Nanobody mutations at the surface of a DUF1540 protein

An isoleucine just beyond a pair of acidic residues marks the binding site on the target, a bacterial DUF1540 domain-containing protein. The binder is a 124-residue nanobody, numbered sequentially along its chain, as is the target. All structures and binding outcomes here are predictions from a modeled interface, and none is measured.

Target sequence: MKHIEIIMPQVKACTAQACGFNKDMGCHARAITVGDENNPGCDTFFAVPDISAHAKSVGRVSGVGACKVADCKFNDDYECMADEIIVGFNNTKASCQTYVHQ

Starting nanobody: EVQLVESGGGLVQPGGSLRLSCAASGRIDNVYLMGWYRQAPGKGRELVAGILSSNDGTGYADSVKGRFTISRDNAKNTLYLQMNSLRPEDTAVYYCAFIAPNYYNRYGRSQTYWGQGTLVTVSS

Modelled complex:
Amino acid sequence: MKHIEIIMPQVKACTAQACGFNKDMGCHARAITVGDENNPGCDTFFAVPDISAHAKSVGRVSGVGACKVADCKFNDDYECMADEIIVGFNNTKASCQTYVHQ
Amino acid sequence: EVQLVESGGGLVQPGGSLRLSCAASGRIDNVYLMGWYRQAPGKGRELVAGILSSNDGTGYADSVKGRFTISRDNAKNTLYLQMNSLRPEDTAVYYCAFIAPNYYNRYGRSQTYWGQGTLVTVSS
């Protein structure tokens, strides 16, 4: 029997430390979605008052399950073709820093 | 090729301070993140402080927040880590890292450029 490995780009680092999935600049969601229409924001971001309550899975690194930002160079049919991404915080919004407008 | 050279490590007593520097030579276009990683004996390498190239936004590991400050001087092409109120658990080799695109990878792979590391020992 062949095993099919589903490979997602990893979130290498995320500076949006108000996010409930963030611990020590690591994302511990199972997977994130990037994009809100044409904005490369992290659609999985949610702010919590106490980040320690949500950062339980220290060994797991989140993948990028989907990317809605169709004008990104690395987007192929709503999938990210990069091997990893960086998510950064710009005032109130977490966004993919790996985004390149094509 | 880009070379990163760290300096400023050494032996310091608990409660002391050190300032690490990372001088970058060559050019790295479109750097995403500049950061300081550390590796204690028997542990993996961990990101302790990062600064975004896009807006200078910073992030810190919980264990160093409030004690360490990352900054950069673009004119000198230098990244800094000011370490205050040092503790024995901060003992590690500290690495400077720049994360940037690898334009030779058709799938948009990133490239991490590493320095050689500088040892910080916090001991009475």

In the starting model, binder Tyr32 in CDR1 and Ile99 in CDR3 both rest on that isoleucine, target Ile86. CDR2 meets target Thr15, Gly88, Phe89 and Gln97, the framework reaches Gln17 and Lys23 to Met25, and CDR3 runs along Met81 to Glu84. Each candidate is made from the baseline, the best design so far, and compared with it.

The first candidate combines G108R and T112S in CDR3, and ranks below the baseline for predicted binding. Binder Gly108 grazes target Phe74, Ala82 and Asp83, and Thr112 grazes Lys12, whereas neither replacement keeps a steady contact. Arginine may be too long to settle there, but the two effects cannot be separated. Both mutations are dropped.

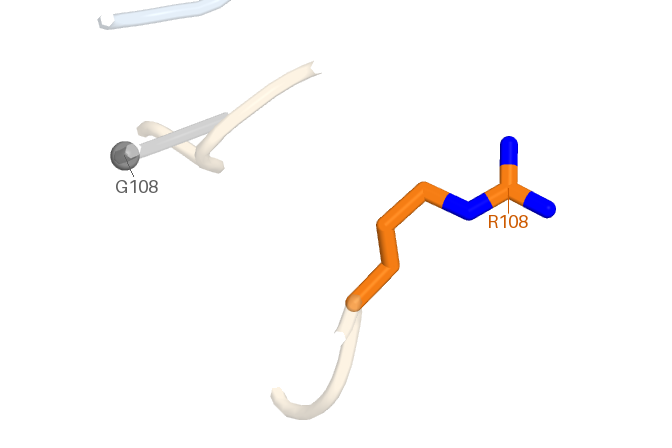
G108R with the old binder laid onto the new pose and no target residue near enough to draw; in close-ups the old side chain is gray, the new one orange and target residues blue. Each close-up shows one of several predicted models, with close polar atoms joined by dashes; only those that persist from model to model count as bonds in the text.

With P101F and G108A, also in CDR3, the nanobody should bind more tightly than the baseline, according to the model. Binder Pro101 has no steady partner, while Phe101 lies against target Glu84, Ile86 and Thr98. Ala108 packs against target Phe74 and Ala82 and forms a backbone-to-backbone hydrogen bond with Asp83. Nearby, binder Tyr103 reaches Phe74 and Arg106 gains a salt bridge to Asp76, although Arg109 loses its bridge to Asp83. The loop appears better seated, and the pair is carried forward with the credit shared.

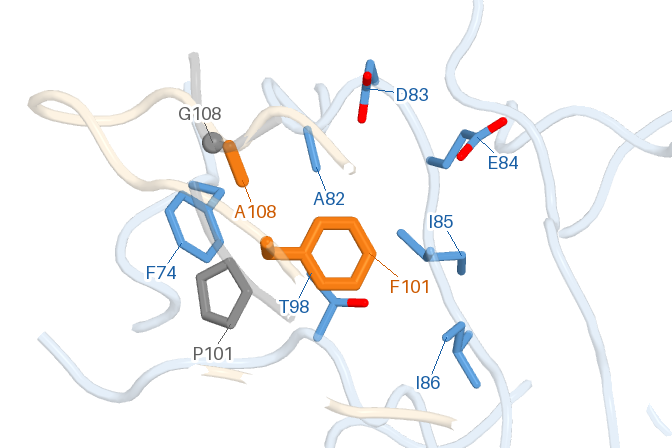
G108A and P101F beside target Phe74, Ala82 to Ile86, and Thr98.

Per the model, N55E in CDR2 together with S110K in CDR3 probably impairs recognition severely. In this baseline, binder Asn55 skims target Phe89 and Asn90, and Ser110 hydrogen-bonds to Asp83 and Glu84. The variant cannot be placed on the target with any confidence, so there are no new contacts to explain the drop. The baseline stands.

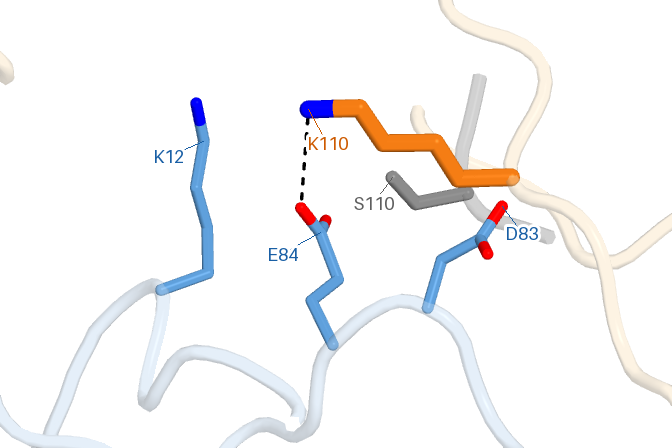
S110K near target Lys12, Asp83 and Glu84.

F101Y leaves the predicted hold on the target about as it was. The added hydroxyl makes the binder's ring more polar, and Tyr101 hydrogen-bonds to target Thr98 and the backbone of Glu84. It still packs against both but leaves Ile86, as does binder Ile99. Polar gains plausibly offset lost nonpolar contact, and Phe101 stays.

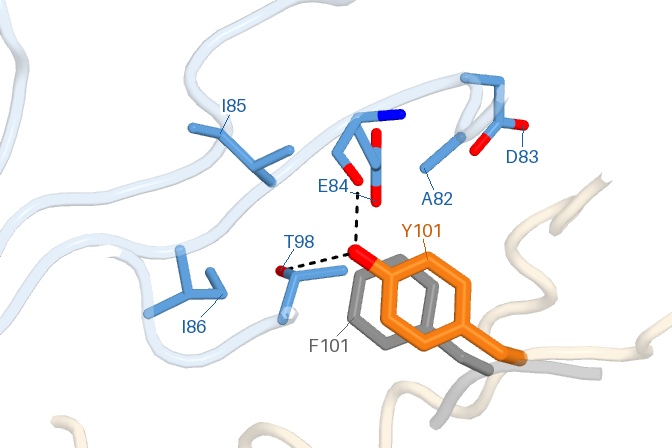
F101Y among target Ala82 to Ile86 and Thr98.

Benchmarked against the baseline, a candidate with G59I in CDR2 and R106S in CDR3 ranks far lower for predicted binding. Binder Gly59 sits lightly against target Thr15, Gln17 and Met25, perhaps with no room for a branched side chain. Arg106 packs against target Asp76 and Met81 and makes a salt bridge to Asp76, which serine cannot reproduce. No reliable pose emerges, either mutation could be responsible, and neither is kept.

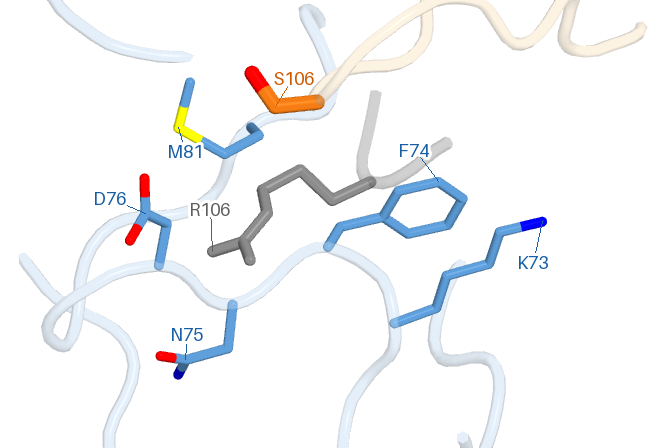
R106S beside target Lys73 to Asp76 and Met81.

The variant with V31T in CDR1 and G57N in CDR2 is expected to bind more tightly than the baseline. Binder position 31 has no steady contact as valine or threonine. Gly57 has none either, but Asn57 hydrogen-bonds to target Thr15 and lies against Phe89, a natural fit for a short amide between a hydroxyl and a ring. That makes G57N the likelier contributor, though it is not tested alone. Both enter the baseline.

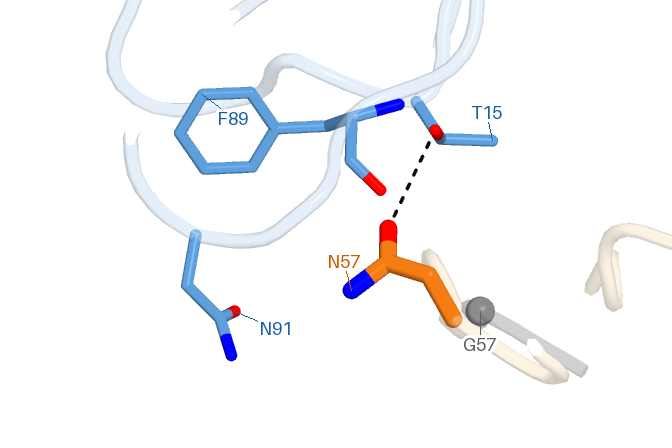
G57N with target Thr15, Phe89 and Asn91.

In the model, Y32R in CDR1 probably enhances recognition of the target. By this stage binder Tyr32 only brushes target Ile86 and Gln97. Arg32 packs against both and hydrogen-bonds to the backbone of Gln97. Its flexible chain offers a nonpolar stem and a hydrogen-bonding tip, which seems to suit this mixed patch better than a rigid ring. As the only mutation it earns the credit, and it is carried forward.

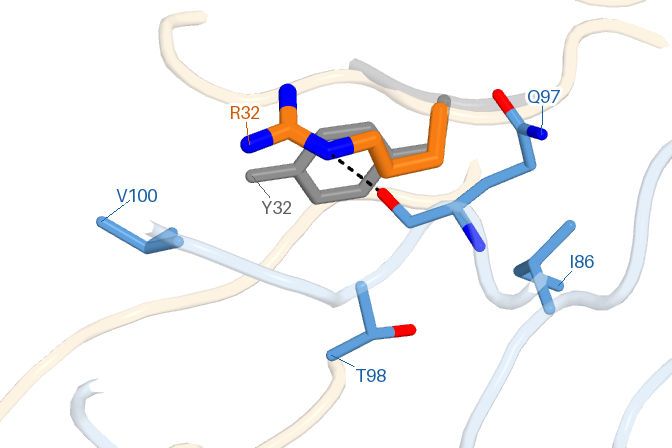
Y32R against target Ile86, Gln97, Thr98 and Val100.

Pairing F101Y with S110K leaves the computed hold roughly where the baseline has it. Binder Tyr101 again trades nonpolar contact, here target Ile85 and Ile86, for hydrogen bonds to Glu84 and Thr98. Lys110 keeps the backbone bond to target Asp83 and the packing on Glu84, but loses serine's hydrogen bond to Glu84 and brings its positive charge close to Lys12. Tolerance of lysine here casts suspicion on N55E in the earlier pairing, although the backgrounds differ. The baseline is unchanged.

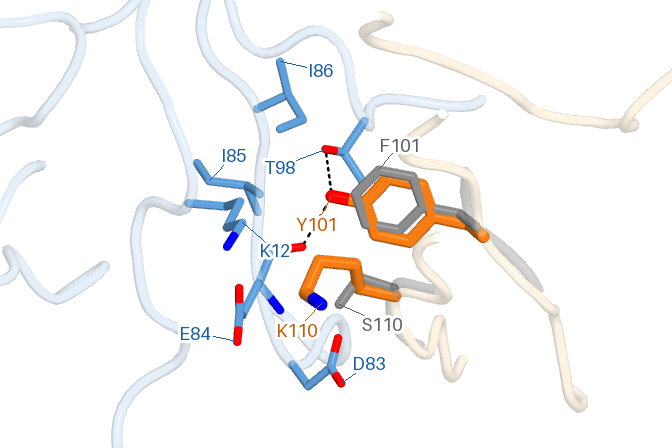
F101Y and S110K with target Lys12, Asp83 to Ile86, and Thr98.

Set against the baseline, the candidate carrying R32K and F101P ranks lower for predicted binding. Binder Lys32 keeps arginine's packing against target Ile86 and Gln97 but lacks the hydrogen bond to the Gln97 backbone. Pro101 gives up all of phenylalanine's steady contacts, and binder Arg106 and Ala108 both lose interactions with target Met81. The cost could come from either position, and both mutations are discarded.

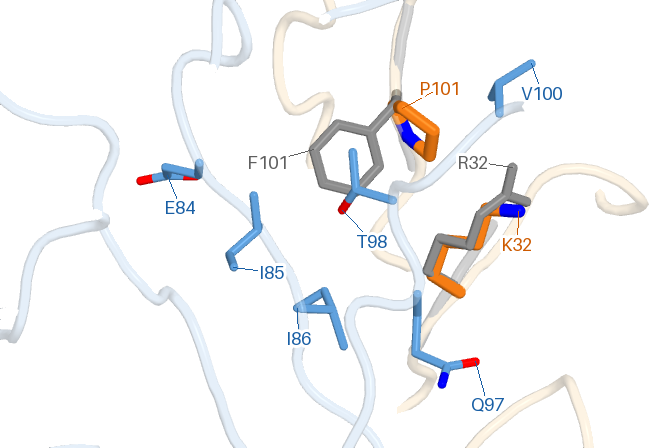
R32K and F101P near target Glu84 to Ile86, Gln97, Thr98 and Val100.

A variant with I99V and A108T in CDR3 should, by prediction, bind about as well as the baseline. Binder Val99 touches target Lys12 and Ile86 just as isoleucine does. Thr108 retains alanine's packing against target Phe74 and Ala82 and its backbone hydrogen bonds with Met81 and Asp83. Modest changes in size seem acceptable while these contacts survive, but neither is adopted.

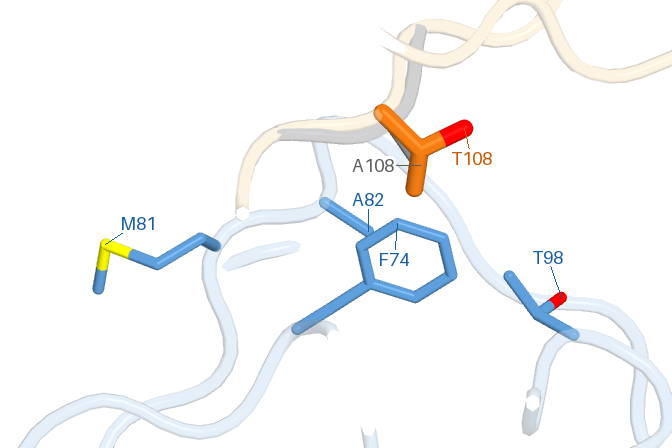
A108T beside target Phe74, Met81, Ala82 and Thr98.

The model suggests that G59F with S110N greatly impairs recognition. Where binder Gly59 grazes target Gln17 and Met25, Phe59 presses against Thr15 and Met25. Asn110 touches target Lys12 and Glu84 and keeps the backbone bond to Asp83, but loses the hydrogen bond to Glu84. Elsewhere binder Arg32 comes off Ile86 and Gln97, and Leu52 off Thr15. Both bulky replacements at position 59 accompany large drops, which suggests crowding, although each comes with a second mutation. The baseline stays.

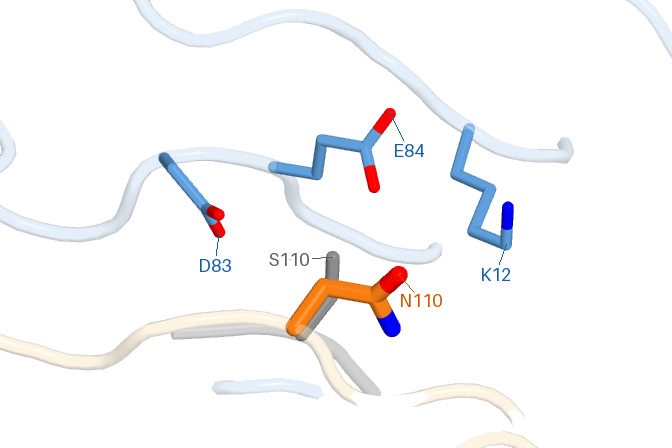
S110N near target Lys12, Asp83 and Glu84.

L52Y in CDR2 leaves the predicted hold much looser than the baseline's. Binder Leu52 packs against target Thr15, Gly88 and Gln97. Tyr52 keeps these, adds Ile86, and hydrogen-bonds to Thr15 and the backbone of Val87, so locally it looks like a gain. However, binder Arg32 loses its packing and its hydrogen bond at Ile86 and Gln97. The larger ring probably intrudes on the patch that arginine uses, and leucine is retained.

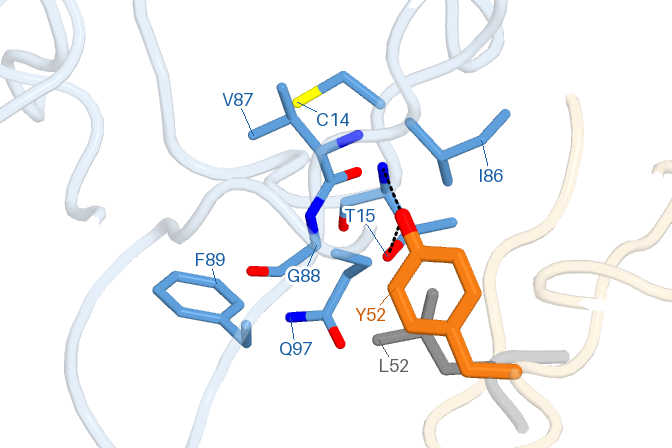
L52Y among target Cys14, Thr15, Ile86 to Phe89, and Gln97.

Compared with the baseline, G50N plus S54F in CDR2 ranks far lower for computed binding. Binder Asn50 packs against target Met25, which glycine only skims, putting a polar amide against a nonpolar side chain. Phe54 cannot make serine's hydrogen bond to target Gln97 and hardly reaches it. Binder contacts with Asp24 and Met81 also go, hinting at a wider shift. Either mutation may contribute, and neither is kept.

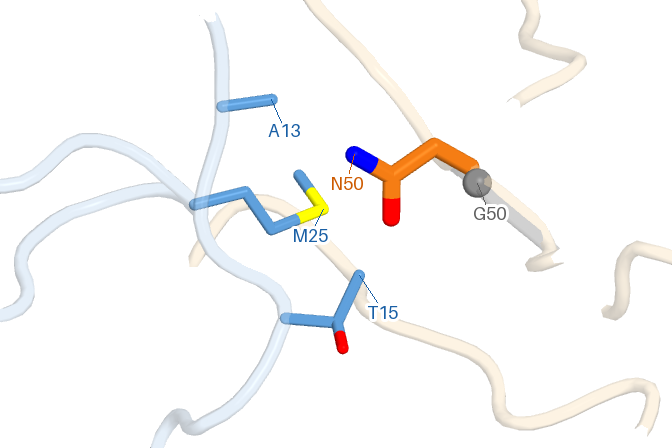
G50N beside target Ala13, Thr15 and Met25.

The F101S variant is expected to bind about as well as the baseline. Binder Phe101 covers target Glu84, Ile85, Ile86 and Thr98, whereas Ser101 merely grazes Thr98. Binder Arg32 moves from Gln97 to Thr98, and Tyr103 picks up Lys73. These adjustments may compensate, but the contacts do not fully explain the result. The ring appears dispensable in this background, though Phe101 remains in the baseline.

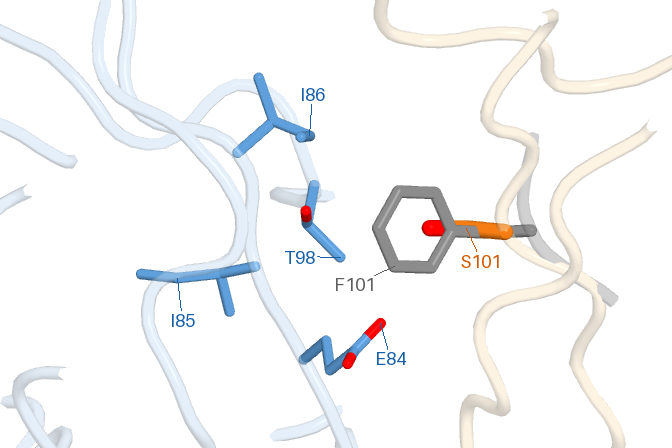
F101S with target Glu84, Ile85, Ile86 and Thr98.

Per the model, R109I in CDR3 probably leaves recognition intact. Binder Arg109 packs against target Asp83 without a salt bridge in this baseline, and Ile109 packs there too. The positive charge therefore seems to add little, despite the acidic neighbor. Arginine stays.

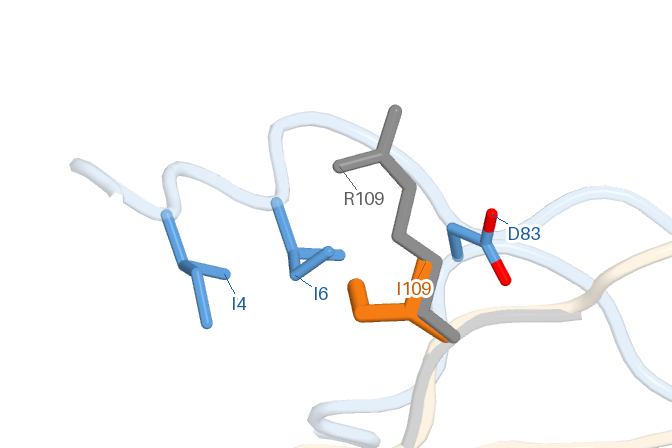
R109I near target Ile4, Ile6 and Asp83.

G50I in CDR2 loosens the predicted hold relative to the baseline. Binder Ile50 packs against target Thr15 and Met25, where glycine has only a glancing contact with Met25. Meanwhile binder Arg32 loses its interactions with Ile86 and Gln97. Since even a nonpolar side chain costs something here, added bulk is the likely problem, perhaps because it shifts the nanobody on the target. Gly50 is retained.

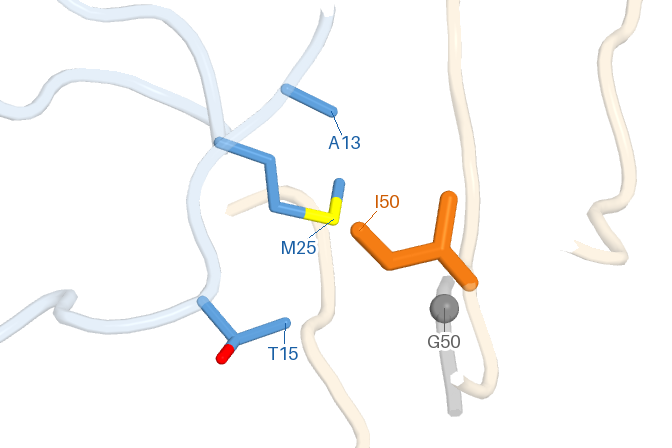
G50I beside target Ala13, Thr15 and Met25.

The best design overall carries V31T, Y32R, G57N, P101F and G108A. It ranks far above the starting nanobody for predicted binding, and its interface is modeled with confidence.

Final nanobody: EVQLVESGGGLVQPGGSLRLSCAASGRIDNTRLMGWYRQAPGKGRELVAGILSSNDNTGYADSVKGRFTISRDNAKNTLYLQMNSLRPEDTAVYYCAFIAFNYYNRYARSQTYWGQGTLVTVSS

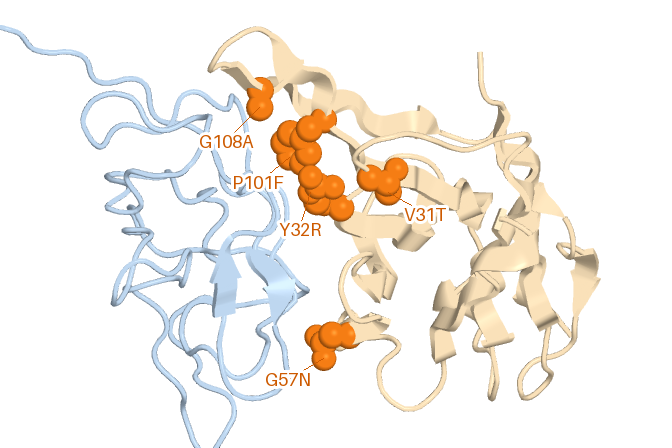
The final complex, with the target pale blue, the binder pale orange and side chains that differ from the start shown as orange spheres.

The predictions favor a binder that covers target Ile86 and Gln97 with a long, flexible hydrogen-bond donor at position 32, where arginine gives the one gain traced to a single mutation. In CDR2 they favor leucine at 52 and short polar side chains at 54, 55 and 57, facing target Gln97, Phe89 and Thr15, although those three are only varied in pairs with other mutations. In CDR3 they favor alanine or threonine at 108, with backbone bonds to target Met81 and Asp83, and isoleucine or valine at 99 against Lys12 and Ile86. Binder Arg106 and Asp62 supply salt bridges to target Asp76 and Lys23, whose separate worth is untested.

Binder positions 101 and 109 are predicted to be permissive, accepting phenylalanine, tyrosine or serine at the first and arginine or isoleucine at the second. The main thing to avoid is extra bulk facing target Thr15 and Met25: tyrosine at 52, a side chain in place of Gly50, and probably a large one in place of Gly59. New contacts there repeatedly coincide with losses elsewhere and weaker predicted binding.